Biochemist: The target is ribonuclease HI from Staphylococcaceae, with this sequence: MALIYIDAAARQNPVYAAGAAVINDEGTRHEFKFDLGALDNHEAEWAVLDKAVDEVIALNITSVIIHTDSKIISDSFDRYFVKNKKFQPYFNSVRRKSAGFDLFLVSHTPRNRNKSADHLAKEALYKYTKK

The starting nanobody, numbered sequentially like the target, is: QVQLQESGGGLVQAGGSLRLTCALSERNIDTYNSGWFRQPPGKEREFVASLGPRRERAHYTDSVKGRFTISRDNAENTLYLQMNSLKTEDTAVYYCAALILFYVDDPPRPNYWGQGTQVTVSS

The two are predicted to dock like this:
């Protein structure tokens, strides 16, 4: 069973976002940074989740708990429903990918317990917006 | 429409054992990823153990590995959590869950949760 921590970082003027995932797989740590482009903070949190699931699949991990500080995202997976059409493509993409898992949980984690992913997301934002 | 009912909680001394039972209202428990979660005092609900729909895999949070055993009786439509070598840190409300790991159903089904049973471990 792997523990995944995700976070996004976004800025205004211009709008830009980056994300990160920290994957702890039975003592092995993987770190990923994502260039998300011109997404706002809310859409960026969904995009990070979708990209993190791709990396989990590429690592042949089939049992996961994904930690996010987005209560909206964790509630959406508890209900298996997303009302907002802007987020439905991300939810549907992740849901389809989750069908191959033995365990797939999306859990809320307070920001102060998600600091590694937060730091990496901010590093990624700086990297992808540096000229 | 799944209804879940936990039992077997109570007060126990550290080092003791308890067995939690979860009765499911639907006969197809083996079509769910089933699990136990707990909410310690003042904390968010956290994962304890799960048993997949393939029945070959159980998963445990690190703090309970080797002490807790999840199992299922399909004939009784019942999920169990055997808790041995209990510690004061195991004090929590324990919830049974039926977790949908699925293909897209139309409409999608939610996860289902029990009402919870209190486990208190005294030193």
């Amino acid at each position: 069973m792997a523990l995944i921590y995700i976070d996004a970082a976004a800025r205004q003027n211009p709008v830009y976002a980056a994300g990160a995932a920290v994957i702890n797989d039975e003592g092995t740590r993987h770190e990923f940074k994502f260039d998300l482009g011109a997404l706002d903070n809310h859409e960026a949190e969904w995009a990070v989740l979708d990209k993190a699931v791709d990396e989990v699949i590429a690592l042949n991990i089939t049992s996961v708990i994904i930690h996010t500080d987005s209560k909206i995202i964790s509630d959406s997976f508890d209900r298996y429903f997303v009302k907002n059409k802007k987020f439905q493509p991300y939810f549907n993409s992740v849901r389809r990918k989750s069908a191959g898992f033995d365990l797939f949980l999306v859990s809320h984690t307070p920001r102060n317990r998600n600091k590694s992913a937060d730091h990496l997301a901010k590093e990624a934002l700086y990297k992808y917006t540096k000229k | 429409q799944v209804q879940l009912q936990e039992s077997g909680g109570g007060l126990v001394q550290a080092g003791g054992s308890l067995r939690l039972t979860c009765a499911l209202s639907e006969r197809n428990i083996d079509t769910y990823n089933s699990g136990w979660f707990r909410q310690p005092p003042g904390k968010e609900r956290e994962f304890v153990a799960s048993l997949g729909p393939r029945r070959e895999r159980a998963h445990y949070t690190d703090s309970v590995k080797g002490r807790f055993t999840i199992s299922r009786d399909n004939a009784e439509n019942t999920l169990y959590l055997q808790m041995n070598s209990l510690k004061t840190e195991d004090t929590a409300v324990y919830y049974c869950a039926a977790l949908i790991l699925f293909y897209v159903d139309d409409p999608p089904r939610p996860n289902y949760w029990g009402q919870g049973t209190q486990v208190t471990v005294s030193s």

Every structure and binding outcome here comes from prediction, with nothing measured.

What happens when the binder takes isoleucine 100 to methionine and valine 104 to tyrosine, both in CDR3?

Structural biologist: That variant underperforms in silico. Met100 only grazes target Tyr80, as isoleucine does, and Tyr104 brushes target Arg95 where valine brushes Arg95 and Arg96. The new side chains add little, while binder Leu99 loses its packing on target Leu105 and binder Pro110 leaves target Arg79. The starting design remains the parent sequence.

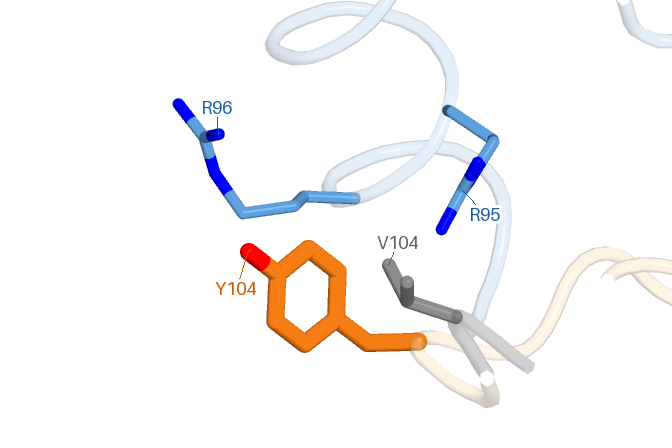
Valine 104 to tyrosine, with the old side chain in gray, the new one in orange, and target Arg95 and Arg96 in blue. These views use one predicted model apiece and draw its polar contacts as dashes; the text follows the consensus of the predictions, so the two can differ.

Biochemist: What about leucine 99 to isoleucine with leucine 101 to glycine, in the same loop?

Structural biologist: The pair is predicted to bind far more weakly. In the parent sequence, Leu99 rests on target Leu105, and Leu101 lightly touches target Phe101 and Phe104. The variant cannot be placed reliably on the target. Glycine may loosen the loop, but its effect cannot be separated from that of isoleucine.

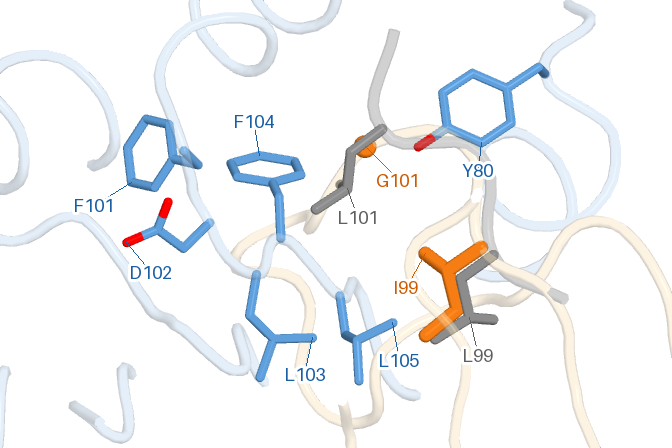
Leucine 99 to isoleucine and leucine 101 to glycine, with target Phe101, Phe104 and Leu105.

Biochemist: And serine 50 to asparagine alone, in CDR2?

Structural biologist: It is predicted to impair binding severely. Ser50 just reaches target Leu103, and with asparagine no trustworthy complex emerges. A larger polar group may fit poorly beside that hydrophobic side chain.

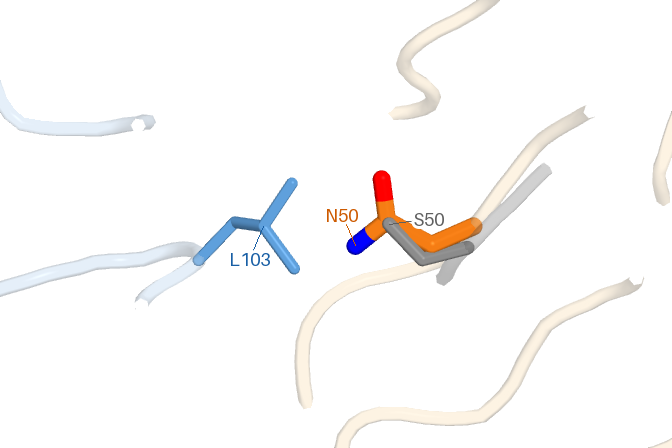
Serine 50 to asparagine, with target Leu103.

Biochemist: How does arginine 54 to isoleucine in CDR2 fare alongside isoleucine 100 to tryptophan in CDR3?

Structural biologist: This variant outperforms the parent sequence in silico, and both mutations carry forward. Arg54 has a marginal contact with target Asp102, whereas Ile54 has no consistent partner. Trp100, like the isoleucine it replaces, only skims target Tyr80. These contacts do not explain the gain or show which mutation supplies it.

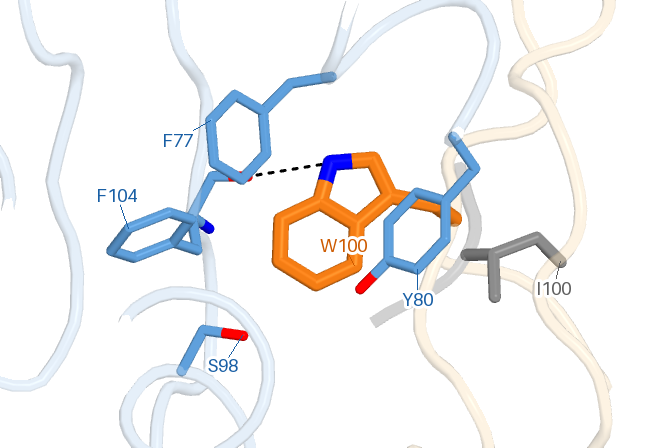
Isoleucine 100 to tryptophan, with target Phe77, Tyr80, Ser98 and Phe104.

Biochemist: What comes of leucine 99 to isoleucine with tyrosine 103 to aspartate, also in CDR3?

Structural biologist: Predicted binding is weaker, so neither is kept. Ile99 lies against target Leu105 as leucine does, and neither residue at binder position 103 holds a steady contact. The branching of isoleucine or the added negative charge could be responsible, but the contacts leave that open.

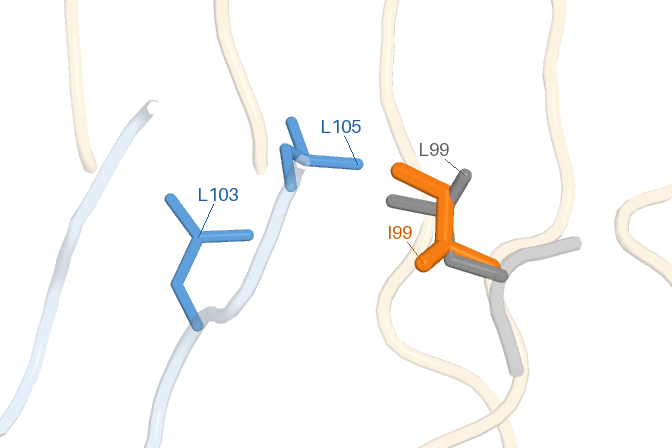
Leucine 99 to isoleucine, with target Leu103 and Leu105.

Biochemist: Suppose leucine 99 to isoleucine comes with arginine 109 to alanine, further along CDR3?

Structural biologist: That combination underperforms badly in silico. The parent sequence has Leu99 on target Leu105 and Arg109 at the edge of target Tyr80, while the variant has no dependable binding position. Arg109 may matter more than its faint contact suggests, although it is not changed alone.

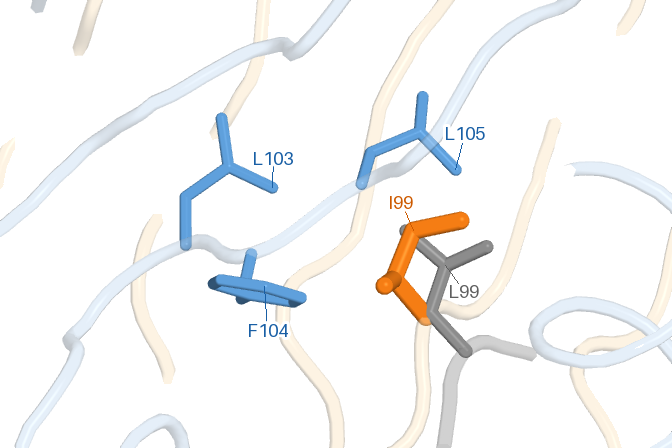
Leucine 99 to isoleucine, with target Leu103, Phe104 and Leu105.

Biochemist: What do phenylalanine 102 to proline and proline 110 to arginine do in CDR3?

Structural biologist: They are predicted to improve binding, and this variant becomes the parent sequence. Phe102 has no stable contact by this stage, whereas Pro102 sits against target Ser98 and Phe104. Arg110 keeps the packing that proline makes on target Arg79, despite bringing two positive charges close. Binder Trp100 also gains a hydrogen bond to the backbone of target Phe77, and binder Tyr103 meets target Ala99. Proline restricts the backbone, so relocating it may reshape the loop to suit this surface, though the credit belongs to the pair.

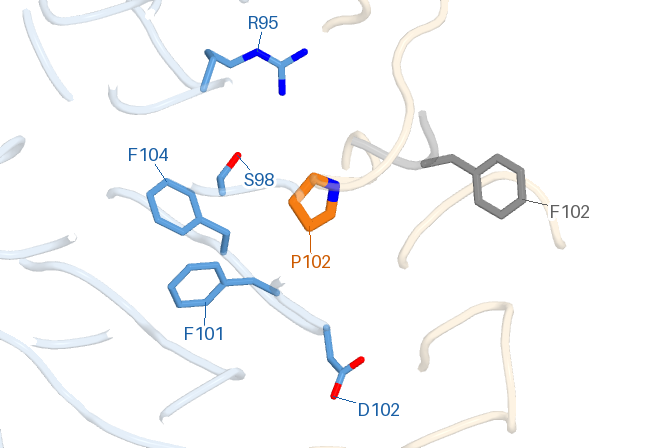
Phenylalanine 102 to proline, with target Ser98, Phe101 and Phe104.

Biochemist: How about tryptophan 100 to alanine plus arginine 110 to tyrosine?

Structural biologist: The variant is predicted to bind much more weakly. Alanine has neither the ring that Trp100 lays on target Phe77 nor the NH that bonds to its backbone, and it finds no lasting contact. Tyr110 scarcely reaches target Arg79, and binder Asn111 loses its backbone hydrogen bond with target Asp78. A new salt bridge from binder Arg55 to target Asp102 apparently cannot compensate.

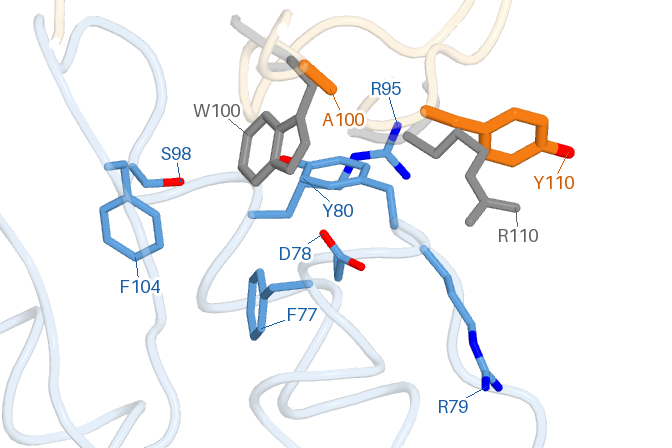
Tryptophan 100 to alanine and arginine 110 to tyrosine, with target Phe77, Asp78, Arg79 and Tyr80.

Biochemist: And leucine 99 to proline with proline 108 to serine, within CDR3?

Structural biologist: In silico, they underperform by a wide margin. Leu99 packs against target Leu105 and Pro108 against target Tyr80, and neither replacement keeps a steady contact. Binder Trp100 gives up its bond to target Phe77 and meets target Leu103 and Leu105, while binder Arg110 leaves target Arg79. That pattern suggests a rearranged loop.

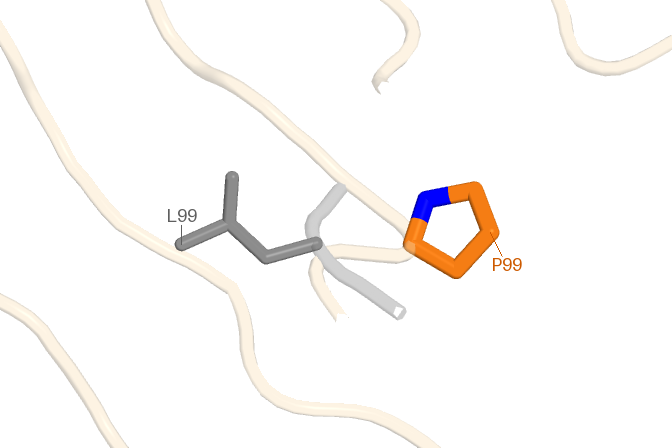
A close-up of leucine 99 to proline in the binder.

Biochemist: What is the result of proline 102 to methionine with arginine 110 to tyrosine?

Structural biologist: Together they are predicted to impair binding greatly. The parent sequence sets Pro102 on target Ser98 and Phe104, and Arg110 on target Arg79, but the variant's placement is too uncertain for its contacts to be read. Flexible methionine may fail to hold the turn that proline supports.

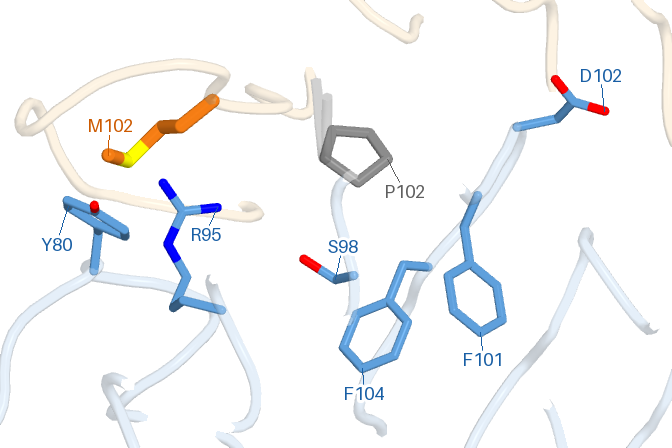
Proline 102 to methionine, with target Ser98, Phe101 and Phe104.

Biochemist: What about arginine 109 to aspartate and asparagine 111 to glycine, near the end of CDR3?

Structural biologist: Far weaker binding is predicted, with no reliable complex. In the parent sequence, Arg109 merely brushes target Tyr80, but Asn111 packs against target Asp78 and hydrogen bonds to it through both backbone and side chain. Glycine removes that side chain, and the new aspartate might be unwelcome near the acidic target residue.

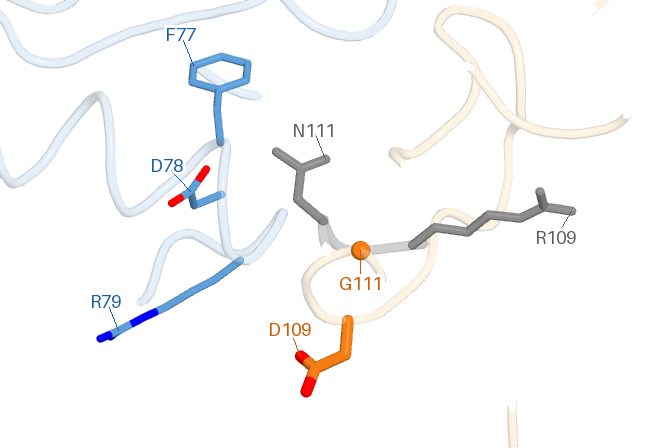
Asparagine 111 to glycine and arginine 109 to aspartate, with target Phe77, Asp78 and Arg79.

Biochemist: Back in CDR2, how does glycine 52 to serine fare?

Structural biologist: It is predicted to bind more tightly and becomes the new parent sequence. Gly52 has no regular partner, whereas Ser52 hydrogen bonds to target Asp102. A small hydroxyl is a good donor for a carboxylate, which plausibly explains the gain. It comes even though binder Arg57 loses its salt bridge to that aspartate and binder Tyr103 no longer packs on target Ala99.

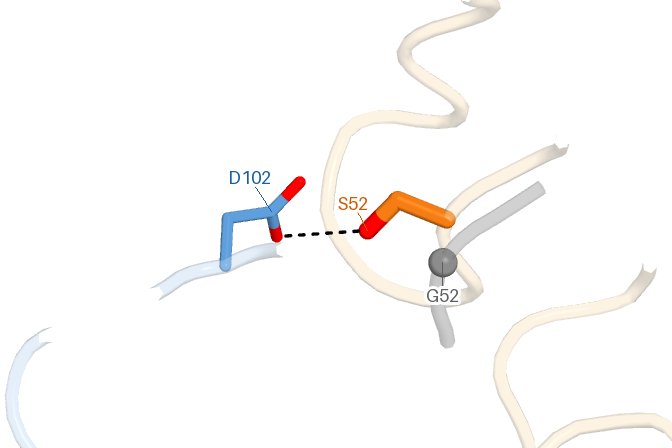
Glycine 52 to serine, with target Asp102.

Biochemist: What does tyrosine 103 to glycine do?

Structural biologist: Predicted binding is essentially unchanged, and the parent sequence keeps tyrosine. Tyr103 now leans on target Asp102, while glycine only grazes target Ala99. Binder Pro102 and Pro108 lose their packing on target Phe104 and Tyr80, respectively, but binder Arg109 settles on Tyr80 and approaches the like charge of target Arg95. The ring seems dispensable, perhaps because the loop redistributes its contacts.

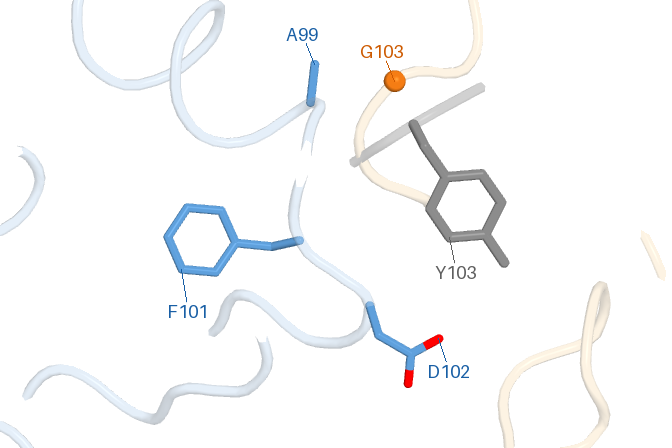
Tyrosine 103 to glycine, with target Ala99, Phe101 and Asp102.

Biochemist: And serine 50 to glutamine together with leucine 99 to methionine?

Structural biologist: That variant strongly underperforms in silico. Gln50 packs on target Leu103, as Ser50 now does, and Met99 stays on target Leu105. However, binder Asn33 in CDR1 loses its hydrogen bond to the backbone of target Asp102, and binder Trp100 loses both its bond to target Phe77 and its packing on target Phe104. The longer side chains may push their neighbors out of position.

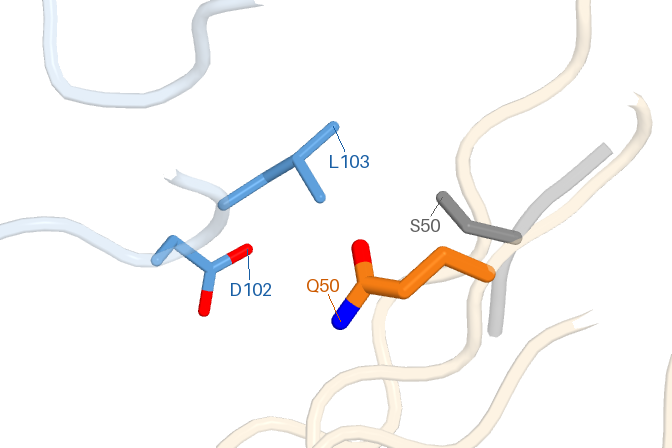
Serine 50 to glutamine, with target Asp102 and Leu103.

Biochemist: How does tyrosine 103 to arginine combine with arginine 110 to tyrosine?

Structural biologist: The two are predicted to impair binding sharply. Arg103 trades packing on target Asp102 for a faint touch of target Ala99, while Tyr110 still rests on target Arg79. Binder Trp100 again loses its Phe77 bond and Phe104 packing on the target, and binder Pro102 comes off target Phe101. Every variant with Tyr110 fares poorly, but each carries a second mutation.

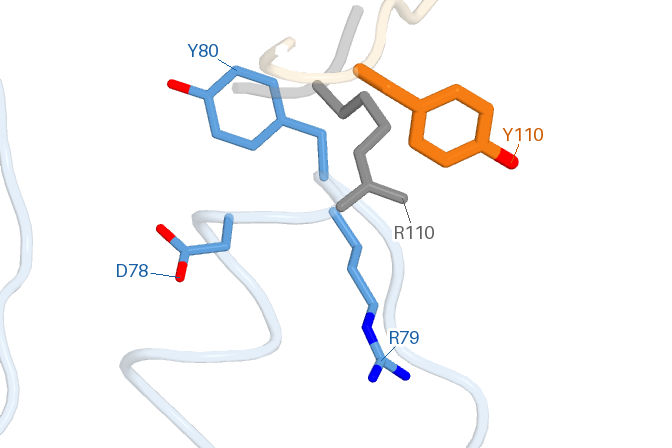
Arginine 110 to tyrosine, with target Asp78, Arg79 and Tyr80.

Biochemist: What about leucine 99 to phenylalanine by itself?

Structural biologist: It is predicted to bind more weakly. The ring keeps leucine's contact with target Leu105 and adds target Leu103, yet binder Trp100 loses its hydrogen bond to target Phe77 and its packing on target Phe104. Extra bulk here probably displaces the neighboring tryptophan, costing more than the added contact returns.

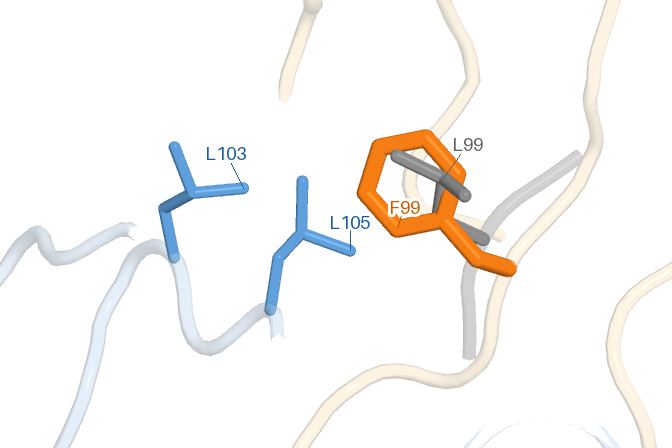
Leucine 99 to phenylalanine, with target Leu103 and Leu105.

Biochemist: What follows from tyrosine 103 to isoleucine and arginine 109 to histidine?

Structural biologist: The variant underperforms in silico. Ile103 lacks tyrosine's contact with target Asp102, and His109 skims target Tyr80 much as arginine does. Binder Leu99 also leaves target Leu105, and binder Pro102 leaves target Phe101 and Phe104, so the cost may lie in hydrophobic packing elsewhere along the loop.

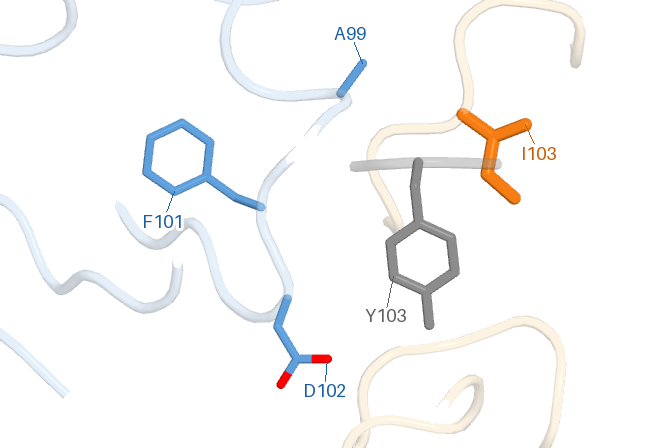
Tyrosine 103 to isoleucine, with target Ala99, Phe101 and Asp102.

Biochemist: And proline 102 to lysine?

Structural biologist: This mutation alone is predicted to weaken binding greatly. Pro102 nestles against target Ser98, Phe101 and Phe104, whereas lysine only brushes target Ala99. Binder Trp100 loses its bond to target Phe77, and binder Glu44 its packing on target Pro110. A long, charged side chain seems a poor substitute for a compact ring on this largely aromatic patch.

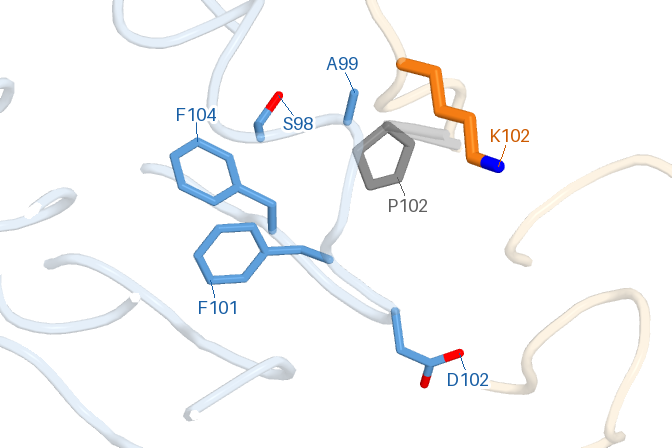
Proline 102 to lysine, with target Ser98, Ala99, Phe101 and Phe104.

Biochemist: Which design comes out best overall?

Structural biologist: The one carrying glycine 52 to serine, arginine 54 to isoleucine, isoleucine 100 to tryptophan, phenylalanine 102 to proline and proline 110 to arginine. It far outperforms the starting nanobody in silico, and its interface is predicted with confidence.

Its sequence is: QVQLQESGGGLVQAGGSLRLTCALSERNIDTYNSGWFRQPPGKEREFVASLSPIRERAHYTDSVKGRFTISRDNAENTLYLQMNSLKTEDTAVYYCAALWLPYVDDPPRRNYWGQGTQVTVSS

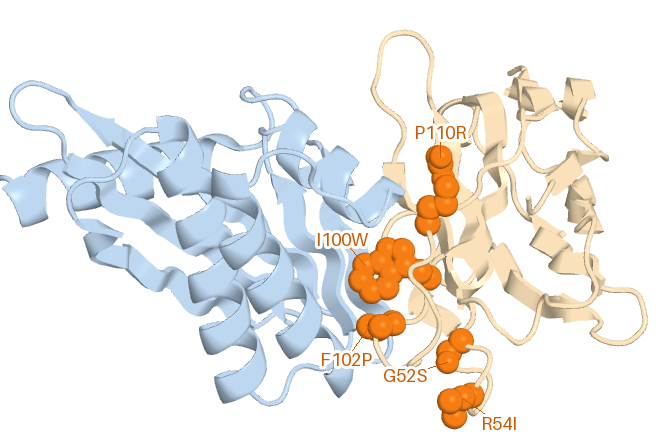
The whole final complex, with the target in pale blue, the binder in pale orange, and side chains that differ from the start as orange spheres.

Biochemist: So what does this target want from a binder?

Structural biologist: The predictions favor a CDR3 shaped to its hydrophobic surface. That means leucine at 99 on target Leu105, compact proline at 102 against target Phe101 and Phe104, and tryptophan at 100 packing among target Phe77, Tyr80 and Phe104 while bonding to the Phe77 backbone. Binder Pro108 and Arg110 cover target Tyr80 and Arg79.

They also favor hydrogen-bonding partners for two target aspartates: binder Asn33 and Ser52 at Asp102, and binder Asn111 and Trp113 at Asp78. Binder Glu44, Phe47, His59 and Lys65 meet target His108, Ile65, Ser63 and Glu26, respectively, though no variant tests them.

In the binder, the predictions argue against larger amides in place of Ser50, phenylalanine at 99 and lysine at 102. Other replacements at 99, tyrosine at 110 and changes at 109 or 111 look unfavorable too, but appear only in pairs. Position 103 tolerates glycine. Each mutation is best judged with its neighbors in view, since every variant that loses the hydrogen bond from Trp100 to the target backbone underperforms in silico.